Researcher: The target is GTP cyclohydrolase 1 from Deinococcus radiodurans: MPQARGEGATPPTSLPNPSLKGVPLPDNPNNLEPLTREWLAAIGEDPDREGLQRTPQRVAKAWAYMTEGYGQTLAQVVGEGVFAAEGSEMVIVKDIEFYSMCEHHMLPFYGRAHVAYIPGTRILGLSKFARIVDLYSRRLQVQERITTQVADAVEELLAPKGVAVLMEGIHLCMAMRGVQKQNSSTTTSAMRGLFRSDPRTRAEFMSAVQGTLRGR

The starting minibinder is: SRTRGMSLIERLERLERRAARYAAANPERFMAAMQIAALAVIANYLDGEPDADVDEFIESMVERYSR

A model of the two together, with the target as the first chain:
């Protein structure tokens, strides 16, 4: 067996890991209830006390909600929501709420996303932008990756003249560490096509979303 | 009661404020409790329920870890 040719080869994939202990599959949320009871016990609580009896079920439900993006595809969330364009004016969908889980600490980060594009030949139904944001947000994530994935998705669906995505998030893990002031936020952006190449197009978007209307 | 009617963002910001004064002293001690509490807040929001149970849980853990 030539080891030089097989160098860096992983073990055979025929050795499945059927006992990924404590790691639930995305479409089996009931595995999280006994794990939550173990969490409670490990942190010094009594999982059988009255106030905690419903907690394992609640945690399992919330976790399934926060990870449901793993079981979805872009095609599924968009459905038949792509149409022929009749114009080319900038479209801006503002203040899309998002909720995600930090992959480093397994704590929520959340806030608002703003998505804009300039149509080429296709447009997207306005209700689909929030679903695309949710598709990538309801996962273990980092904020910059969500921002990039949303921009990539809009490019894939619409072949637009440009895409802009801006996300402002609050990260619960930062408050837990005591490193930052409360109410601090993290901003991430992805600018494609005309939003990247044309400063006036980018400025129009930024003016629309950074709250020249915040005082009103 | 107070949290019924809040958006999920508002509920999570409230949880952050309630936890911050305790987490700064012992962040590793509170990490797992806060993971559970945040998920319970999300579940309560999805069910249209208040967060009184989460408030009680946080107070219990504060008492346990503050000696």
């Amino acid at each position: 067996m030539p080891q030089a040719r097989g160098e860096g080869a992983t073990p055979p994939t025929s050795l499945p890991n059927p006992s990924l202990k404590g790691v639930p599959l995305p479409d089996n949320p009931n595995n999280l209830e006994p794990l939550t009871r173990e969490w409670l016990a490990a942190i010094g609580e009594d999982p059988d006390r009255e106030g905690l009896q419903r907690t394992p079920q609640r945690v399992a439900k919330a976790w399934a909600y926060m990870t449901e993006g793993y079981g979805q595809t872009l095609a599924q969330v968009v459905g038949e929501g792509v149409f022929a364009a009749e114009g080319s004016e900038m479209v801006i969908v503002k203040d899309i709420e998002f909720y995600s889980m930090c992959e480093h600490h397994m704590l929520p980060f959340y806030g608002r996303a703003h998505v804009a594009y300039i149509p080429g030949t296709r447009i997207l139904g306005l209700s689909k932008f929030a679903r695309i944001v949710d598709l990538y947000s309801r996962r273990l994530q980092v904020q910059e990756r969500i921002t990039t994935q949303v921009a990539d998705a809009v490019e894939e669906l619409l072949a637009p003249k440009g895409v802009a995505v801006l996300m402002e998030g609050i990260h619960l893990c930062m408050a837990m560490r005591g490193v930052q002031k409360q109410n601090s936020s993290t901003t991430t952006s992805a600018m494609r096509g005309l939003f990247r190449s044309d400063p006036r197009t980018r400025a129009e978007f930024m003016s629309a979303v950074q709250g020249t209307l915040r005082g009103r | 009661s107070r949290t019924r009617g809040m958006s999920l963002i508002e509920r999570l910001e409230r949880l952050e404020r309630r936890a911050a004064r305790y987490a700064a002293a012992n962040p590793e001690r509170f990490m797992a409790a806060m993971q559970i509490a945040a998920l319970a807040v999300i579940a309560n929001y999805l069910d249209g329920e208040p967060d009184a149970d989460v408030d009680e849980f946080i107070e219990s853990m504060v008492e346990r870890y503050s000696r």

Modeller: All structures and binding effects here are computed, not measured.

Researcher: What happens with binder mutations Ala20 to Gln and Met34 to Leu?

Modeller: The pair is predicted to be helpful, and this design becomes the current lead. Leu34 keeps methionine's contact with target Met176 and adds Leu107 and Leu172, so its branched shape may suit that hydrophobic patch. Gln20 reaches target Ala175 as well as Gln182.

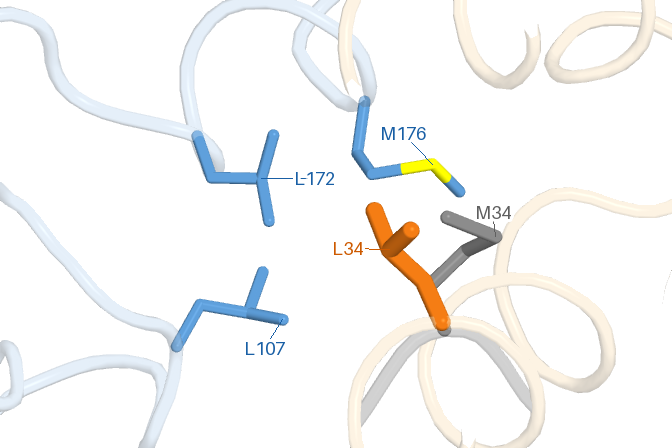
Met34 to Leu, with the old side chain gray, the new one orange, and target Leu107, Leu172 and Met176 blue. Here and below, any dashes link polar atoms that lie close in one sampled model; a bond that most other predictions lack is treated as absent in the text.

Researcher: What about Ile9 to Pro, Leu12 to Phe, Leu34 to Ala and Ile36 to Met?

Modeller: Together they are predicted to be harmless, and the current lead stays. Pro9, lacking an amide hydrogen, loses the backbone hydrogen bond to target Tyr99, and Ala34 only grazes its patch. Phe12 trades target Tyr99 for Leu172, while Met36 adds target Thr36 and Val59, perhaps offsetting the losses.

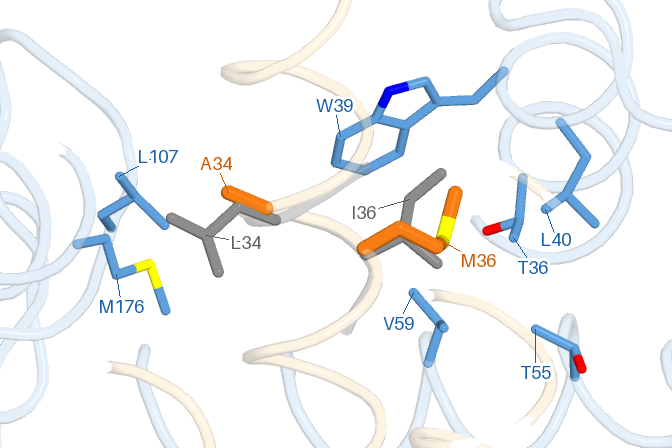
Ile36 to Met and Leu34 to Ala, with target Thr36, Trp39, Val59, Leu107 and Met176.

Researcher: And Ala40 to Met?

Modeller: The modelled interaction gets slightly stronger, so Met40 is kept. Alanine has no lasting contact, whereas the longer methionine reaches target Thr55. Binder Asp47 also takes over from Asp53 in a salt bridge to target Arg58.

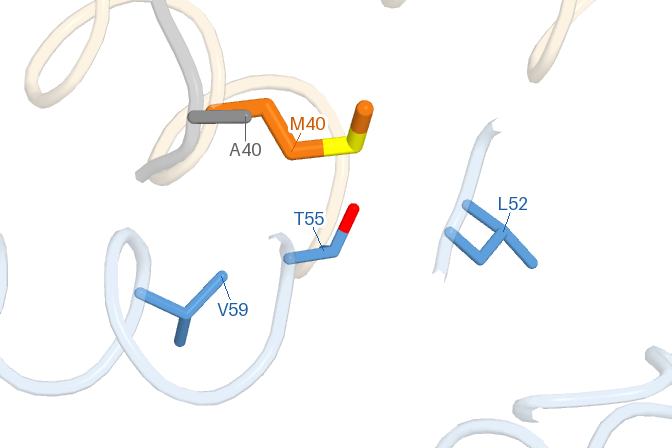
Ala40 to Met, with target Leu52, Thr55 and Val59.

Researcher: How do Ile9 to Met, Glu16 to Phe, Met31 to Glu and Ser60 to Arg fare?

Modeller: This design outperforms the current lead in silico and replaces it. Met9 extends along the target's strands to Arg112. Phe16 adds target Ile170 and Ala175 to Leu172, a nonpolar surface that plausibly prefers a ring to a carboxylate. Glu31 gains a salt bridge to target Arg177, and Arg60 turns a hydrogen bond with target Glu45 into a salt bridge. No single mutation can take the credit.

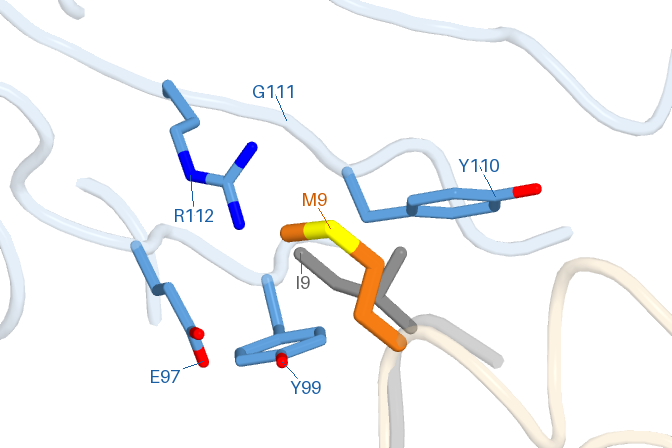
Ile9 to Met, with target Glu97, Tyr99, Tyr110, Gly111 and Arg112.

Researcher: What about Glu31 to Met with Leu34 to Met?

Modeller: The modelled interaction is about the same, and neither is kept. Met31 exchanges the bridge to target Arg177 for packing against His105 and Leu107. That may compensate for Met34, which touches only target Met176.

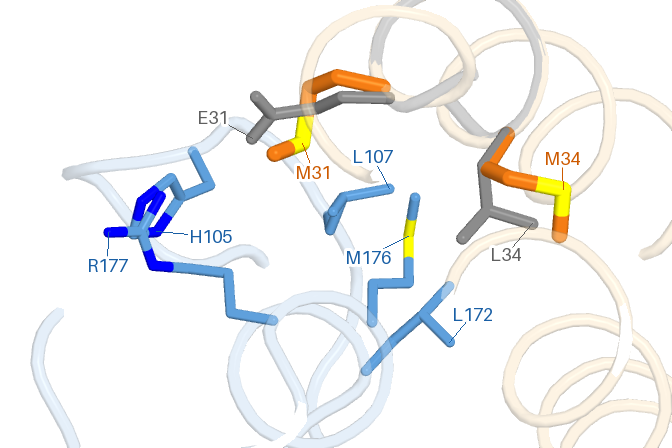
Glu31 to Met and Leu34 to Met, with target His105, Leu107, Leu172, Met176 and Arg177.

Researcher: And Leu39 to Phe with Arg60 to Lys?

Modeller: These are predicted to be harmless, leaving the current lead in place. Phe39 keeps leucine's contacts with target Trp39, Val59, Ala62 and Trp63 and adds Met101, so the pocket appears to have room for a ring. Lys60 loses the bridge to target Glu45.

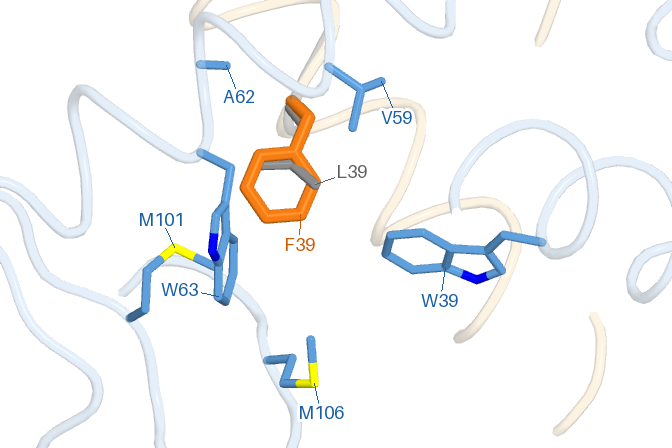
Leu39 to Phe, with target Trp39, Val59, Ala62, Trp63 and Met101.

Researcher: What do Met9 to Val and Leu34 to Ala do?

Modeller: The modelled interaction gets weaker, and both are dropped. Val9 loses target Gly111 and Arg112, while Ala34 loses target Leu107 and Leu172. Reduced packing is a likely cause, although Ala34 also appears in an earlier design that holds level.

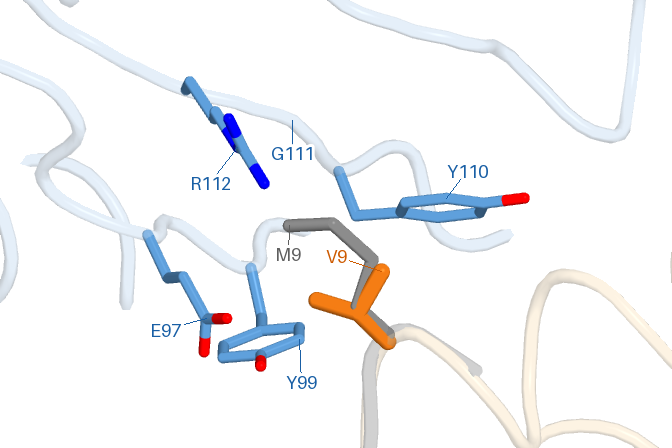
Met9 to Val, with target Glu97, Tyr99, Tyr110, Gly111 and Arg112.

Researcher: How about Glu13 to Asp and Glu28 to Ala?

Modeller: The design slightly outperforms in silico and becomes the current lead. Where Glu13 simply rests against target Tyr110, the shorter Asp13 also hydrogen bonds to it and forms a salt bridge with target Arg216. Position 28 has no lasting target contact either way, but its contribution cannot be excluded.

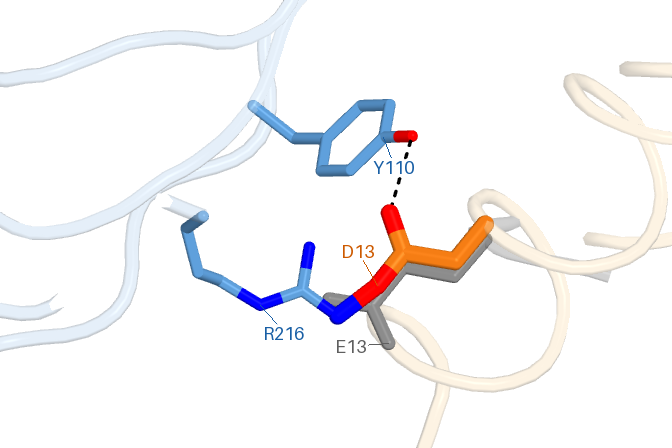
Glu13 to Asp, with target Tyr110 and Arg216.

Researcher: What about Asp13 to Glu, Phe16 to Glu, Glu31 to Met and Leu39 to Ala?

Modeller: The combination is predicted to be harmful and is set aside. Glu13 loses the hydrogen bonds to target Tyr110, and Met31 the bridge to target Arg177. Glu16 pairs with target Arg216 but sheds most of the ring's packing, while Ala39 retains only target Val59. The lost hydrophobic contact probably matters.

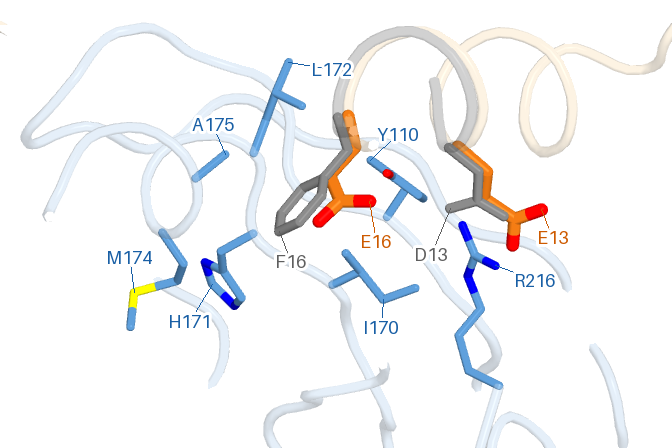
Phe16 to Glu and Asp13 to Glu, with target Tyr110, Ile170, Leu172, Ala175 and Arg216.

Researcher: And Met9 to Gln, Ala23 to Leu, Asn44 to Gln and Phe57 to Asn?

Modeller: The modelled interaction gets far weaker, so the current lead stands. Asn57 gives up phenylalanine's packing against target Leu40, Ile43 and Glu45, and Gln44 loses a hydrogen bond to target Arg58. Gln9 gains hydrogen bonds but packs less widely, and Leu23 adds target Ala175. Uncovering the nonpolar surface beneath Phe57 could be costly, though that mutation is not isolated.

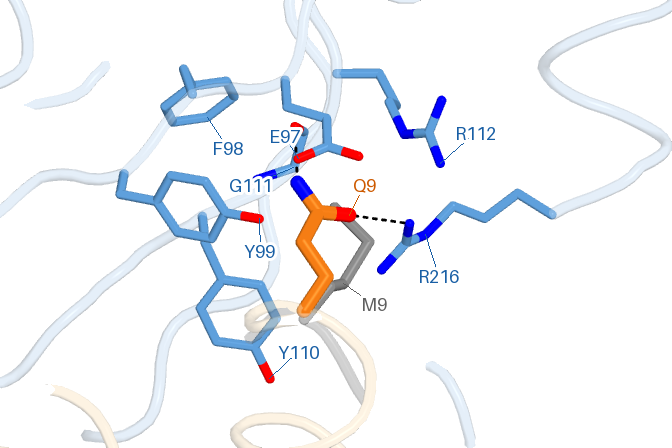
Met9 to Gln, with target Glu97, Tyr99, Tyr110, Gly111, Arg112 and Arg216.

Researcher: What happens with Met9 to Leu and Phe16 to Glu?

Modeller: This design slightly underperforms in silico and is not kept. Leu9 loses target Glu97, Tyr110 and Arg216. Glu16 loses target His171 and Met174, though its new salt bridge to Arg216 may soften the cost.

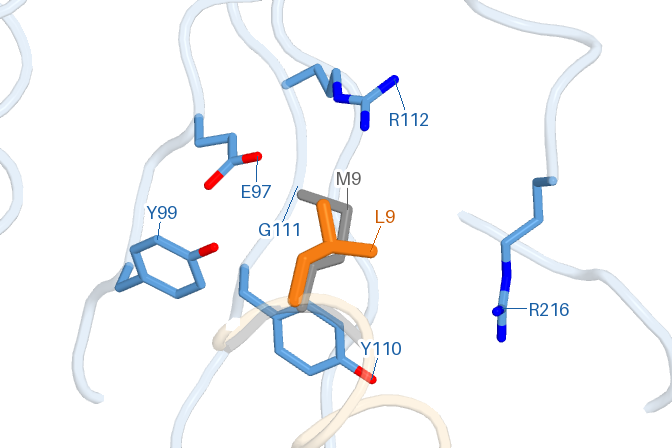
Met9 to Leu, with target Glu97, Tyr99, Tyr110, Arg112 and Arg216.

Researcher: And Ala24 to Val with Ala38 to Ser?

Modeller: They are predicted to be harmless, but neither is carried forward. Position 24 makes no stable target contact before or after, and serine is small enough to sit against target Pro108 as alanine does.

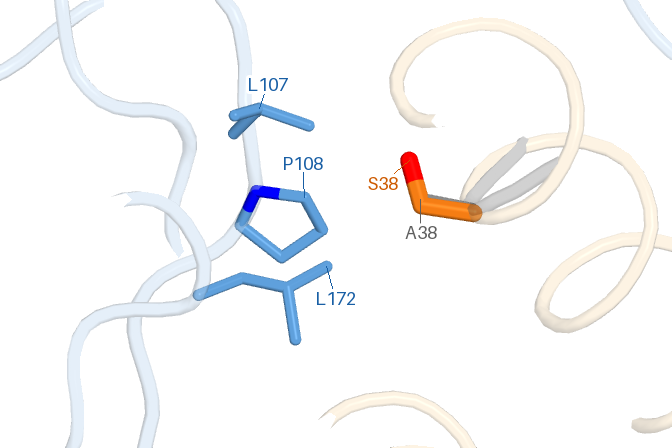
Ala38 to Ser, with target Leu107, Pro108 and Leu172.

Researcher: How do Gln20 to Thr and Gln35 to Tyr fare?

Modeller: The design is about level in silico, so the current lead remains. Thr20 only brushes target Ala175. Tyr35 gives up target Leu107 and a hydrogen bond to the His105 backbone, but reaches target Trp63 and Met106, possibly an even trade.

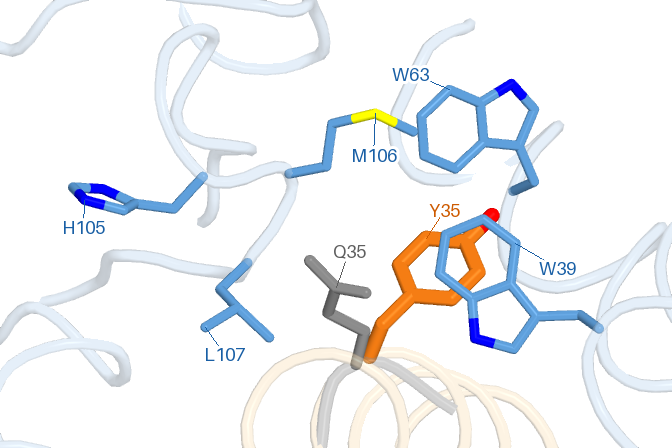
Gln35 to Tyr, with target Trp39, Trp63, His105, Met106 and Leu107.

Researcher: What about Arg60 to Ser?

Modeller: The modelled interaction hardly changes, and Arg60 stays. Serine replaces the salt bridge to target Glu45 with a hydrogen bond and removes a positive charge beside target Arg49. Arginine's attraction and repulsion may roughly cancel, suggesting it contributes little to the earlier gain.

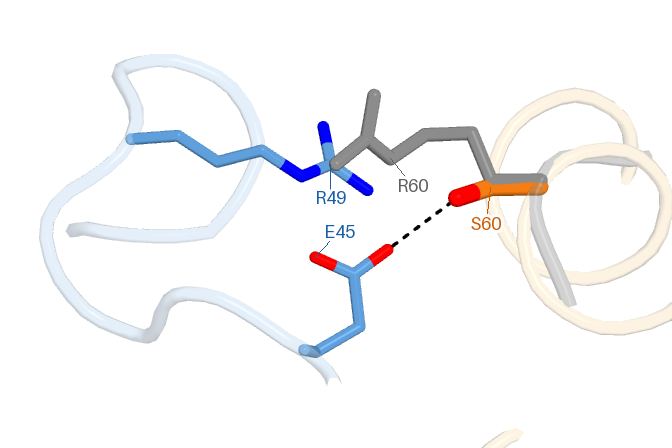
Arg60 to Ser, with target Glu45 and Arg49.

Researcher: And Ala38 to Ser with binder Tyr65 to Phe?

Modeller: The pair is predicted to be harmless and is not adopted. Ser38 again lies against target Pro108. Without the hydroxyl, Phe65 loses the hydrogen bond to the backbone of target Ile43, which therefore seems dispensable.

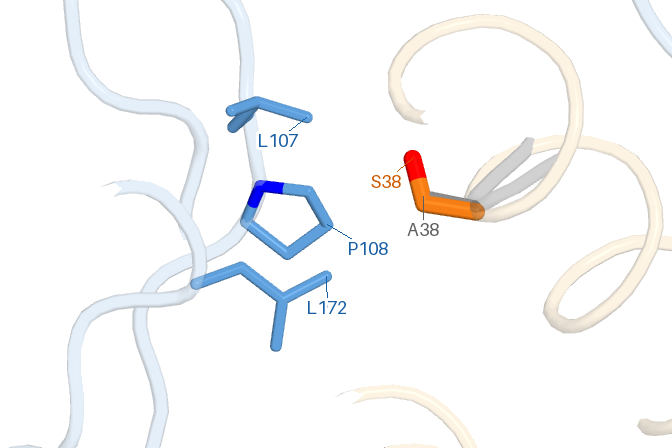
Ala38 to Ser, beside target Leu107, Pro108 and Leu172.

Researcher: What does Asp13 to Met do?

Modeller: The design performs about equally in silico, and Asp13 stays. Methionine loses the hydrogen bonds to target Tyr110 and the bridge to Arg216, but lies against target Tyr110 and Ile170. Nonpolar packing can apparently substitute for those polar bonds.

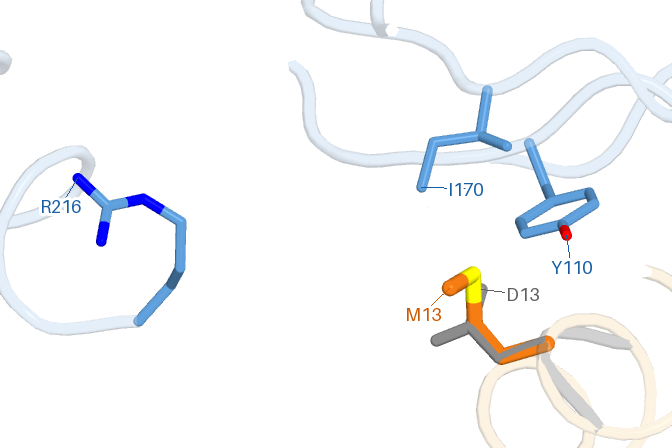
Asp13 to Met, with target Tyr110, Ile170 and Arg216.

Researcher: What about Met9 to Arg, Asp13 to Glu, Glu31 to Met and Leu34 to Met?

Modeller: Together they are predicted to be harmful and are dropped. Arg9 packs less widely and brings a like charge near target Arg112, while Glu13 loses the polar bonds to target Tyr110 and Arg216. Met31 loses target Arg177, and Met34 target Leu107 and Leu172. Since those methionines are neutral as a pair in an earlier design, suspicion falls on positions 9 and 13.

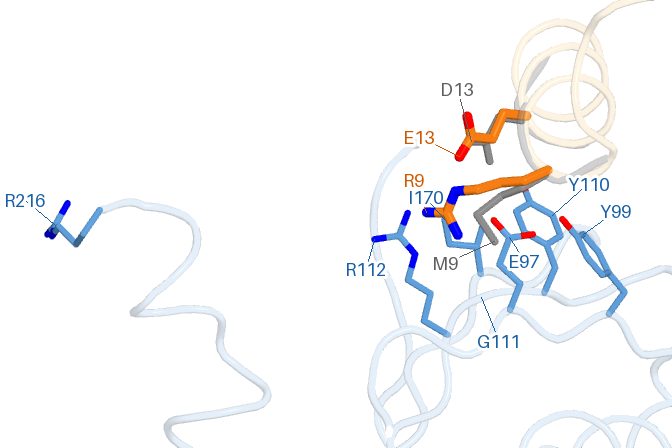
Met9 to Arg and Asp13 to Glu, with target Tyr99, Tyr110, Arg112 and Arg216.

Researcher: Which design is best overall?

Modeller: The current lead, which far outperforms the start in silico and has a confidently predicted interface. It carries Met9, Asp13, Phe16, Gln20, Ala28, Glu31, Leu34, Met40 and Arg60: SRTRGMSLMERLDRLFRRAQRYAAANPARFEAALQIAALMVIANYLDGEPDADVDEFIERMVERYSR

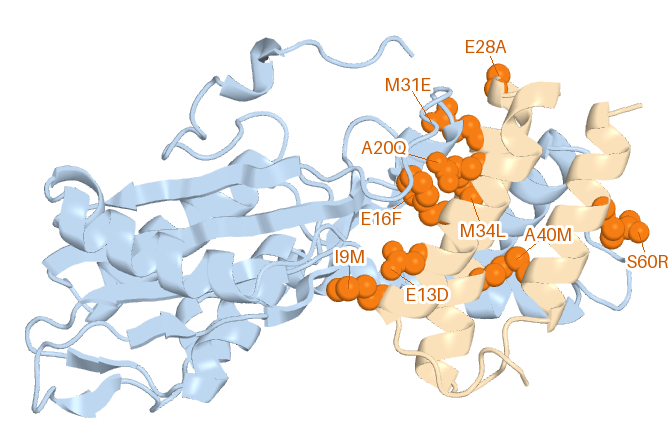
The final complex, with the target pale blue, the binder pale orange and side chains that differ from the start as orange spheres.

Researcher: What does this target want from a binder?

Modeller: The predictions favor broad hydrophobic packing, though most evidence comes from combined mutations. On the binder's first helix, they favor a long, nonpolar Met9 beside target Tyr99 and Tyr110, and an aromatic Phe16 against target Ile170 and Leu172. Position 13 accepts either aspartate's polar bonds or methionine's packing.

On the second helix, they favor Leu34 across target Leu107, Leu172 and Met176, leucine or phenylalanine at 39 by target Trp39 and Trp63, and Met40 reaching target Thr55. On the third, they favor keeping Phe57 over target Leu40 and Ile43. Polar bonds from binder positions 31, 35, 60 and 65 appear replaceable.

The predictions disfavor combinations that put valine, glutamine or arginine at 9, glutamate at 16, alanine at 39 or asparagine at 57. In those designs, new polar bonds do not appear to repay the lost packing.